# Fitting a minibinder to a Vibrio acetyltransferase

A tryptophan stands out on one helix of this site, the largest side chain in a patch of leucines, serines and acidic residues. The target is a GCN5-related N-acetyltransferase from Vibrio caribbeanicus, and the binder is a 63-residue minibinder that meets it mainly with two helices.

Target sequence: METEIRTFIENDYLTLISWIDNEELNFQWGGPCFTFSLDLDQLWSHYKNSKVPPFILTVSSQPIGYVELVSESDFRFRICRVYIHDGFRGKGLAKKMLMQVIRLARENYRAKVLSLAVFKDNSVAKHCYQSLGFIEKQMIQRTFNEECWDLLMMEKNL

Starting binder: MTMRQARRQLPKLLRRMREGGAKATPEERARNMRYLLMILAAMVEALIRRANGEEDDDDDEDR

Structure prediction before any mutation:
């Protein structure tokens, strides 16, 4: 399945809103940055000061995935808000997207370190990141709806 | 975008357009108009699909 990553464009706003269509997904995808329901105002506010545009994974020009790179320092970037549309899951497309993002970070942004967080209970995502060379660093906690969630912080040296 | 999703987003955009009014830049007005047209197009497409029996993307027991 041929995939291509491109920068987020104007038409992708409504596509992303349509993907993030329930409260649990909104929290898992967006964390503290967003509240359900996702809307244009929240996205415009979020991107207002972004140094790196978000990216869209496509198959035959059809948007099927989303990911962000967030600059933490000159050479350190965080992979955030990874999403693959429901109809395309289980096909290795998240890994293909992340491989392209890793290349972009190295080549276009001169990243030396990539970081990410994954929910402790998301073993599928954890194994995917490990197969890409990410190594566990520490466990941290986040609170949402008065519940405490364990997040595993992982890093990859480039 | 489903009809349900479009119906949720349309009032939010219309409110932003009214509140921005004369203070909005030409670029902001053009952007908001494009999103309005995209939301309205999604609603029309959903109505056409329902009329043709092709897909029921917001199906619940209401029908």

Every structure here is a prediction, and every change in binding is a computational model's assessment of a predicted interface, not a measurement. Each variant is made from the best design so far, called the parent, and compared with it. All substitutions are in the binder.

## 1. What does p.Gln9Met do in the first helix?

Binder Gln9 rests against target Ile17 and Asp39 and hydrogen-bonds to the backbone of Leu38. The variant ranks lower and is set aside. The model cannot place it reliably. Methionine is similar in length but lacks glutamine's amide, so the missing backbone bond is a plausible cause.

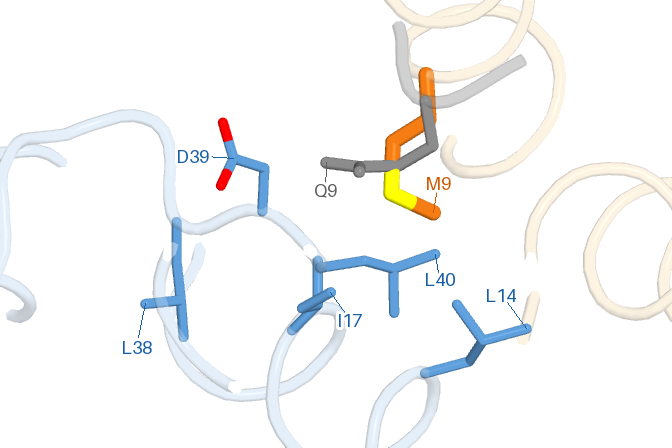
The p.Gln9Met substitution near target Ile17, Leu38 and Asp39, with the old side chain gray, the new one orange and target residues blue. These views use one predicted model apiece and draw its polar contacts as dashes; the text follows the consensus of the predictions, so the two can differ.

## 2. How do p.Met1Ser and p.Tyr35Trp fare together?

Binder Met1 lies against target Leu14. In the second helix, Tyr35 hydrogen-bonds to the backbone of target Glu10 and contacts that residue, Tyr13, Leu14, Leu40 and Trp44.

This variant ranks far higher and becomes the parent. Trp35 hydrogen-bonds to target Glu10 and nestles against it, Leu40, Asp41 and Trp44, while Ser1 only grazes Ser18. The pose shifts, and binder Gln5 and Gln9 lose their bonds to the target backbone. The indole, a broad ring with a hydrogen-bond donor, probably suits this partly oily, partly acidic spot, although neither substitution is tested alone.

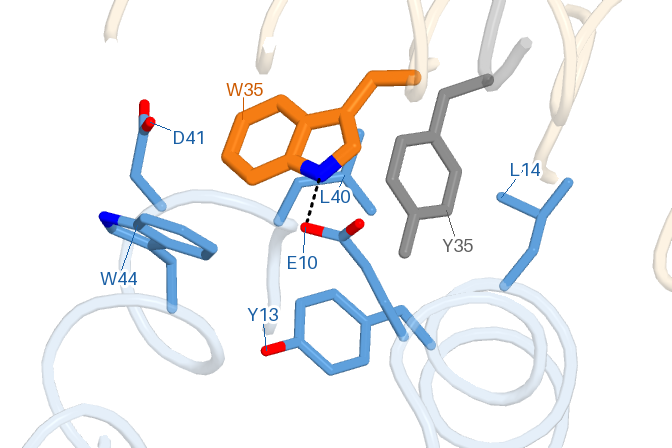
The p.Tyr35Trp substitution among target Glu10, Tyr13, Leu14, Leu40, Asp41 and Trp44.

## 3. Does p.Lys12Arg make a difference?

In this parent, binder Lys12 has no lasting contact with the target. The ranking is essentially unchanged, so lysine stays. Arg12 just brushes target Asp39, apparently too lightly to matter.

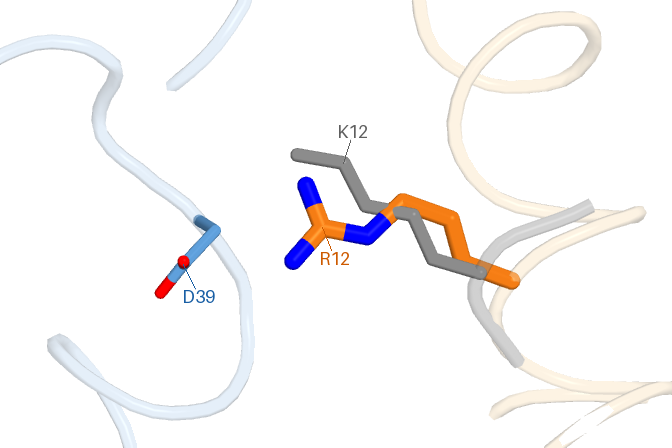
The p.Lys12Arg substitution beside target Asp39.

## 4. What happens with p.Ala6Phe?

Binder Ala6, in the first helix, makes only glancing contact with target Leu14. With phenylalanine there, the design ranks far lower. The ring does settle against Leu14, so the new contact does not explain the drop. One possibility is that its bulk disturbs how the helix sits.

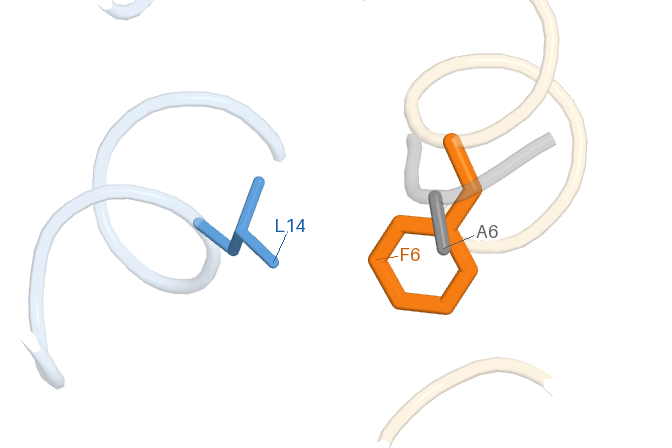
The p.Ala6Phe substitution next to target Leu14.

## 5. Does p.Asp58Glu register?

Binder Asp58 sits in the acidic tail and holds no steady contact with the target. Variant and parent rank about level, and the parent is kept. Glu58 also stays clear, so little change is expected from a longer side chain of the same charge.

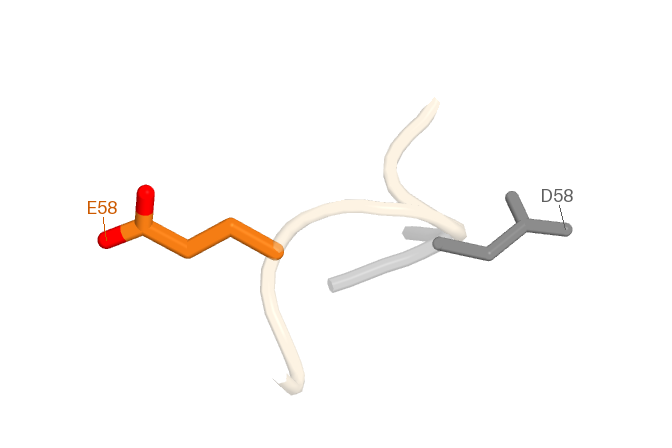
The p.Asp58Glu substitution, with the old binder laid onto the new pose and no target residue near enough to draw.

## 6. What comes of p.Thr2Ile, p.Ala6Arg, p.Arg16Asn and p.Arg31Gln?

Binder Thr2 touches target Thr15, Ala6 skims Leu14, Arg16 forms a salt bridge with Asp41, and Arg31 leans on Trp44. The combination ranks far lower, with no dependable placement on the target. Removing two interface arginines may be costly on an acidic surface, but the effects cannot be separated.

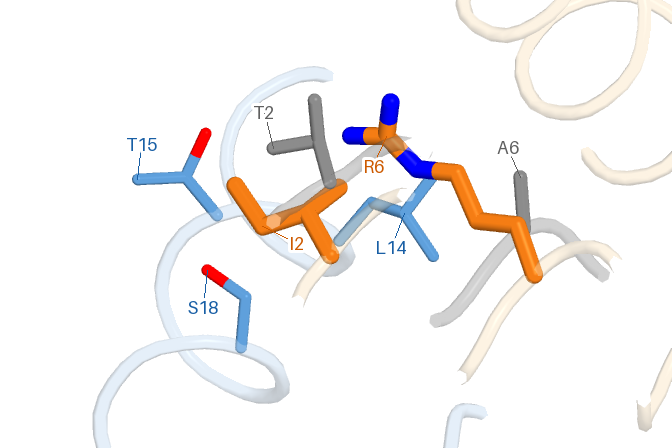
The p.Thr2Ile and p.Ala6Arg substitutions near target Leu14, Thr15 and Ser18, with the variant laid onto the earlier design's pose.

## 7. Where do p.Arg16Ala and p.Trp35Tyr lead?

Binder Arg16 pairs with target Asp41, and Trp35 contacts Glu10, Leu40, Asp41 and Trp44. The result ranks far lower, and its pose is uncertain. Alanine cannot form the salt bridge, and tyrosine offers a smaller ring. Since the starting design docks with Tyr35, that residue alone seems unlikely to account for the lost pose.

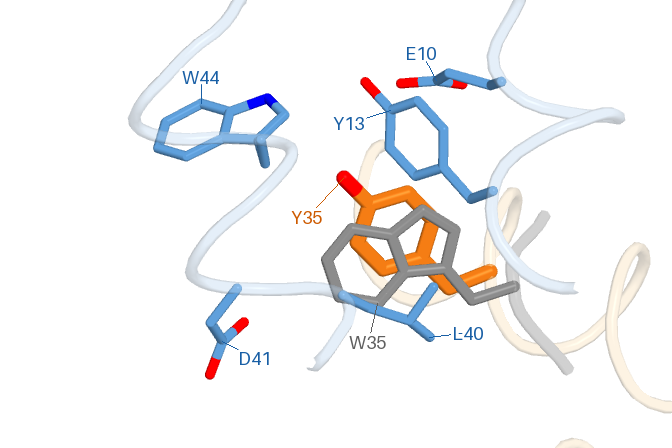
The p.Trp35Tyr substitution with target Glu10, Tyr13, Leu40, Asp41 and Trp44.

## 8. What about p.Ala6Leu, p.Arg16Lys, p.Arg31Gln and p.Arg34Leu?

Binder Ala6 is at the edge of target Leu14 and Arg31 lies on Trp44, while Arg16 and Arg34 form salt bridges with Asp41 and Glu10, respectively. Together the substitutions rank far lower, and no trustworthy complex emerges. Lysine preserves the charge at position 16, but leucine cannot pair with target Glu10, one of several possible causes.

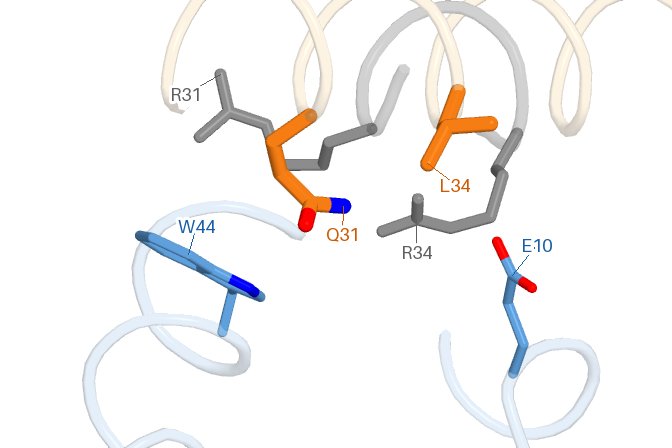
The p.Arg31Gln and p.Arg34Leu substitutions near target Glu10 and Trp44.

## 9. How does the design respond to p.Ala6Val and p.Arg31Glu?

Binder Ala6 lightly touches target Leu14, and Arg31 rests on Trp44. The pair ranks far lower, leaving the binder's position unresolved. Glutamate brings negative charge toward an already acidic site, and branched valine suits a helix less well than alanine. Either could contribute.

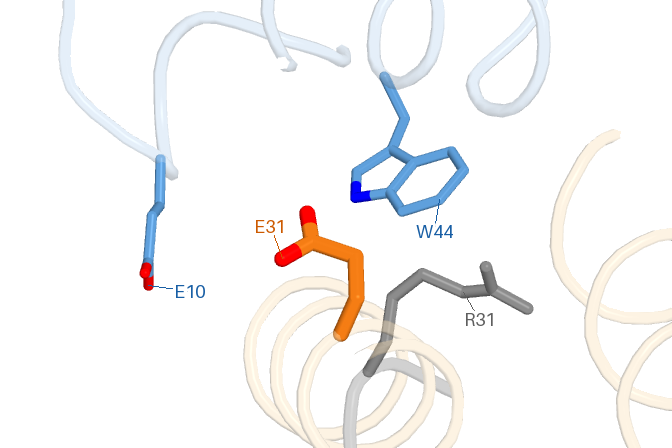
The p.Arg31Glu substitution near target Glu10 and Trp44.

## 10. What follows from p.Ala6Glu and p.Arg16Trp?

These replace the small binder residue beside target Leu14 and the arginine paired with target Asp41. The variant ranks far lower, and the model finds no convincing way to dock it. Tryptophan cannot balance an aspartate's charge, and glutamate is an awkward neighbor for leucine, so both are suspects.

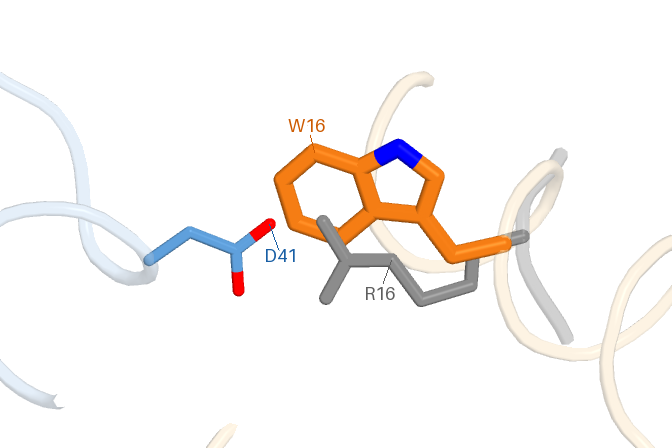
The p.Arg16Trp substitution beside target Asp41.

## 11. What is the effect of p.Ala6Leu with p.Glu55Asp?

Binder Ala6 grazes target Leu14, whereas Glu55, in the tail, has no regular partner on the target. This design ranks lower. Leu6 makes fuller contact with target Leu14, and Asp55 remains out of reach. As with phenylalanine, added bulk at position 6 may be responsible, though the tail substitution is not ruled out.

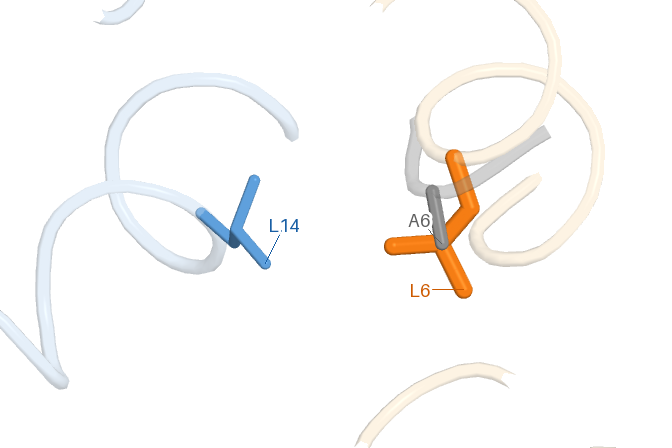
The p.Ala6Leu substitution next to target Leu14.

## 12. How do p.Ser1Met, p.Ala22Pro, p.Lys23Asn and p.Asn32Asp play out?

Binder Ser1 skims target Ser18. Ala22 and Lys23, in the loop between the helices, and Asn32, in the second helix, make no steady target contact.

The variant ranks higher, and all four substitutions carry forward. The restored Met1 spreads over target Leu14, Ile17 and Ser18, while the other three remain off the interface. Binder Gln5 regains its bond to the Ser18 backbone and Ile39 reaches target Leu40, though Met38 loses touch with Asn11 and Leu40. Methionine's flexible, oily chain plausibly covers this patch better than serine, but the other substitutions may help by shaping the binder.

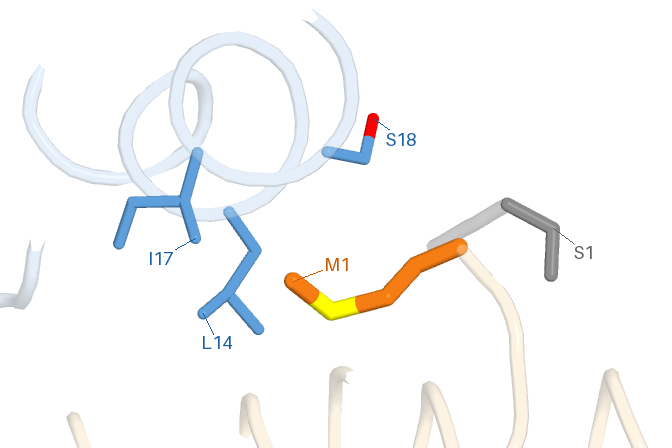
The p.Ser1Met substitution against target Leu14, Ile17 and Ser18.

## 13. What do p.Lys12Arg and p.Glu27Ala do here?

Binder Lys12 now forms a salt bridge with target Asp41, while Glu27, in the second helix, has no stable target contact. The pair ranks far lower and yields no reliable pose, which leaves no contacts from which to read a cause.

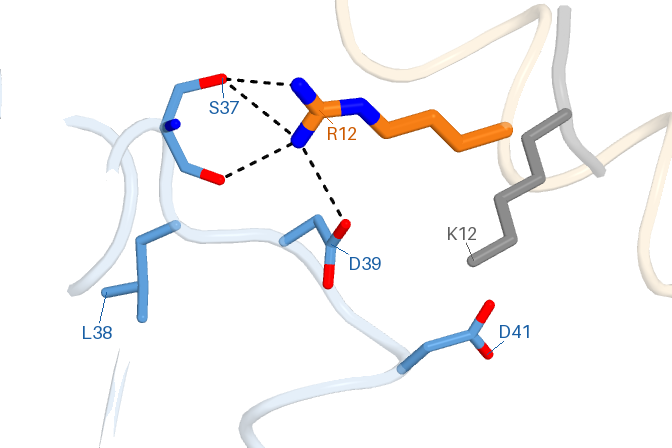
The p.Lys12Arg substitution near target Ser37, Leu38, Asp39 and Asp41.

## 14. And p.Lys12Arg with p.Glu45Arg?

Again binder Lys12 starts out paired with target Asp41, and Glu45 sits away from the interface in the second helix. This variant ranks far lower. Arg12 hydrogen-bonds to target Ser37, including its backbone, and forms a salt bridge with Asp39, while Arg45 finds no steady partner. These favorable-looking contacts do not account for the fall.

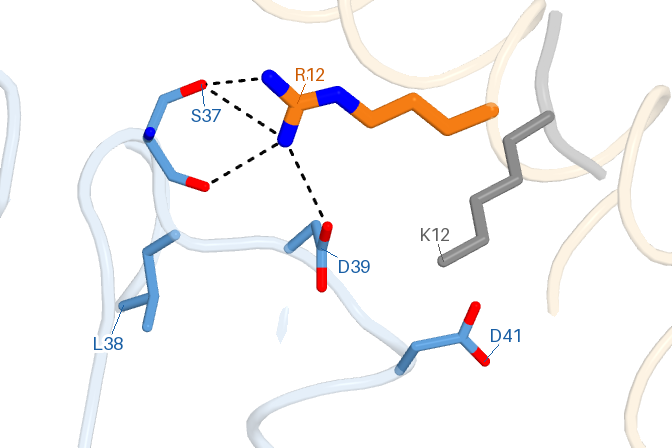
The p.Lys12Arg substitution with target Ser37, Leu38, Asp39 and Asp41.

## 15. How does p.Lys12Arg behave alone in this parent?

Only the binder lysine that pairs with target Asp41 is replaced. The design ranks far lower, so this substitution could by itself explain the previous two results. Arg12 again engages target Ser37 and Asp39, and binder Met1 slips off Ser18. The contacts give no clear reason. Because the same swap is neutral in variant 3, its cost seems to depend on the rest of the binder.

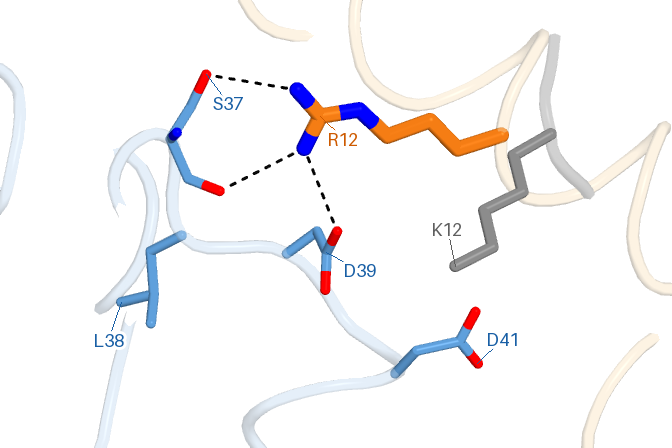
The lone p.Lys12Arg substitution near target Ser37, Asp39 and Asp41.

## 16. What does p.Pro11Ala change?

Binder Pro11 lies within the first helix, without any steady target contact. The alanine variant ranks higher and takes over as the parent. Ala11 does not engage the target either, but neighboring Lys12 trades target Asp41 for a salt bridge with Asp39 and a hydrogen bond to the Ser37 backbone. Proline interrupts a helix's backbone hydrogen bonding, so alanine probably lets the helix present its side chains more evenly.

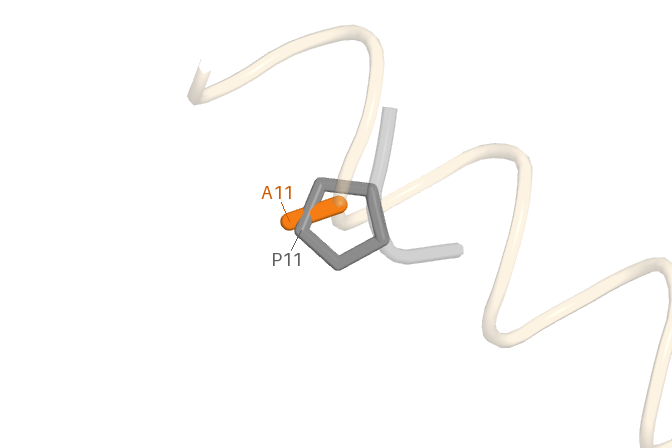
The p.Pro11Ala substitution, with no target residue close enough to draw.

## 17. What is the result of p.Gln5Asn?

Binder Gln5 lies against target Ser18 and hydrogen-bonds to its backbone. Asparagine ranks lower. Asn5 makes only faint contact with target Ile17 and Ser18, and binder Met1 also loses Ser18. The amide is retained, but a chain one carbon shorter probably cannot deliver it to the backbone.

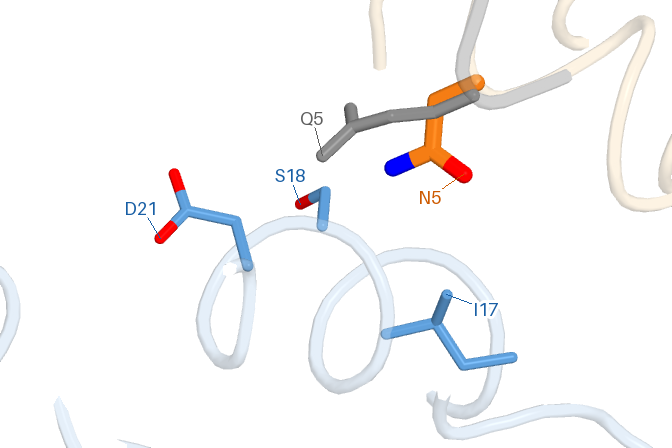
The p.Gln5Asn substitution near target Ile17, Ser18 and Asp21.

## 18. How do p.Lys12Ile and p.Arg31Ser compare with the parent?

Binder Lys12 bonds to the target's Ser37 backbone and pairs with Asp39, while Arg31 rests on Trp44. The variant ranks lower. Ile12 lies against target Asp39 and Asp41 with no charge to offer, and Ser31 scarcely reaches Glu10. Binder Gln9 moves its backbone bond from target Leu38 to Leu40, and Arg16 now touches Trp44. These rearrangements seem not to make up for the lost contacts, though the cost cannot be divided between the substitutions.

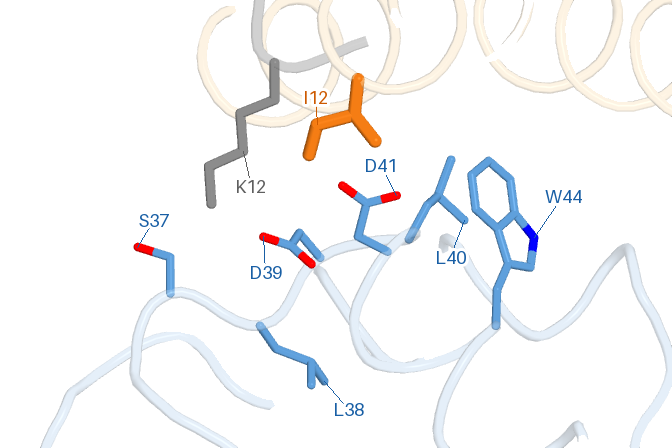
The p.Lys12Ile substitution with target Ser37, Asp39, Asp41 and Trp44.

## 19. What happens with p.Gln5Leu, p.Lys12Gln, p.Arg16Phe and p.Arg31Tyr?

Binder Gln5 bonds to target Ser18, Lys12 engages Ser37 and Asp39, Arg16 pairs with Asp41, and Arg31 contacts Trp44. The set ranks far lower and cannot be placed with any certainty. It removes an amide and three positive charges at once, which probably leaves the site's polar groups short of partners.

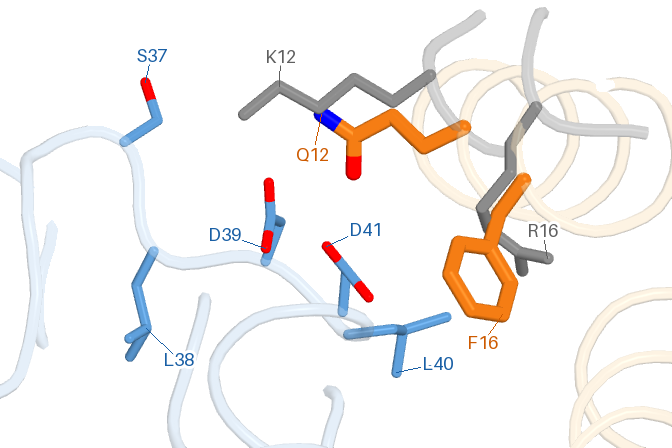
The p.Lys12Gln and p.Arg16Phe substitutions near target Ser37, Asp39 and Asp41.

## What does this target want from a binder?

The best design is variant 16, which ranks far higher than the start and has a confidently predicted interface. It carries p.Pro11Ala, p.Ala22Pro, p.Lys23Asn, p.Asn32Asp and p.Tyr35Trp.

Final binder: MTMRQARRQLAKLLRRMREGGPNATPEERARDMRWLLMILAAMVEALIRRANGEEDDDDDEDR

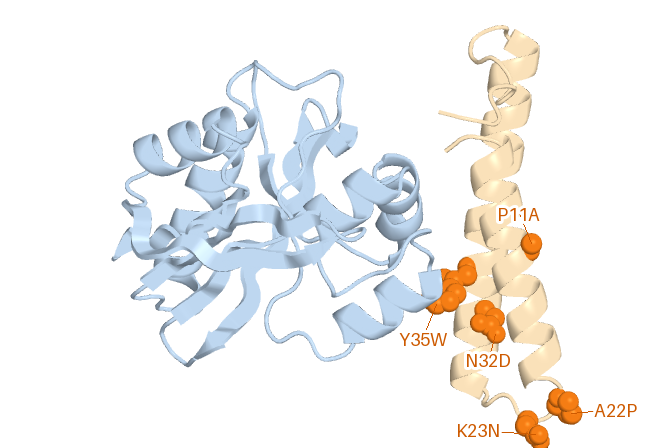
The final complex, with the target pale blue, the binder pale orange and side chains that differ from the start as orange spheres.

The predictions favor a hydrophobic center with polar partners around it. Binder Trp35 fits among target Glu10, Leu40, Asp41 and Trp44. Binder Met1, Met38 and Ile39 cover target Leu14, with Met1 extending to Ile17 and Ile39 to Leu40. Glutamines at binder positions 5 and 9 have the reach and the amide to bond with the target backbone at Ser18 and Leu38.

Positive side chains meet the target's acids: binder Lys12 pairs with Asp39, Arg16 with Asp41 and Arg34 with Glu10, while Arg31 lies on Trp44. Every variant that replaces one of these arginines ranks lower, although none is replaced alone.

The predictions argue against proline at binder position 11, residues larger than alanine at position 6 and, in the later parent where it is tried, arginine at position 12. They also caution against counting on extra contacts, since both Phe6 and Arg12 can add them while the design ranks far lower.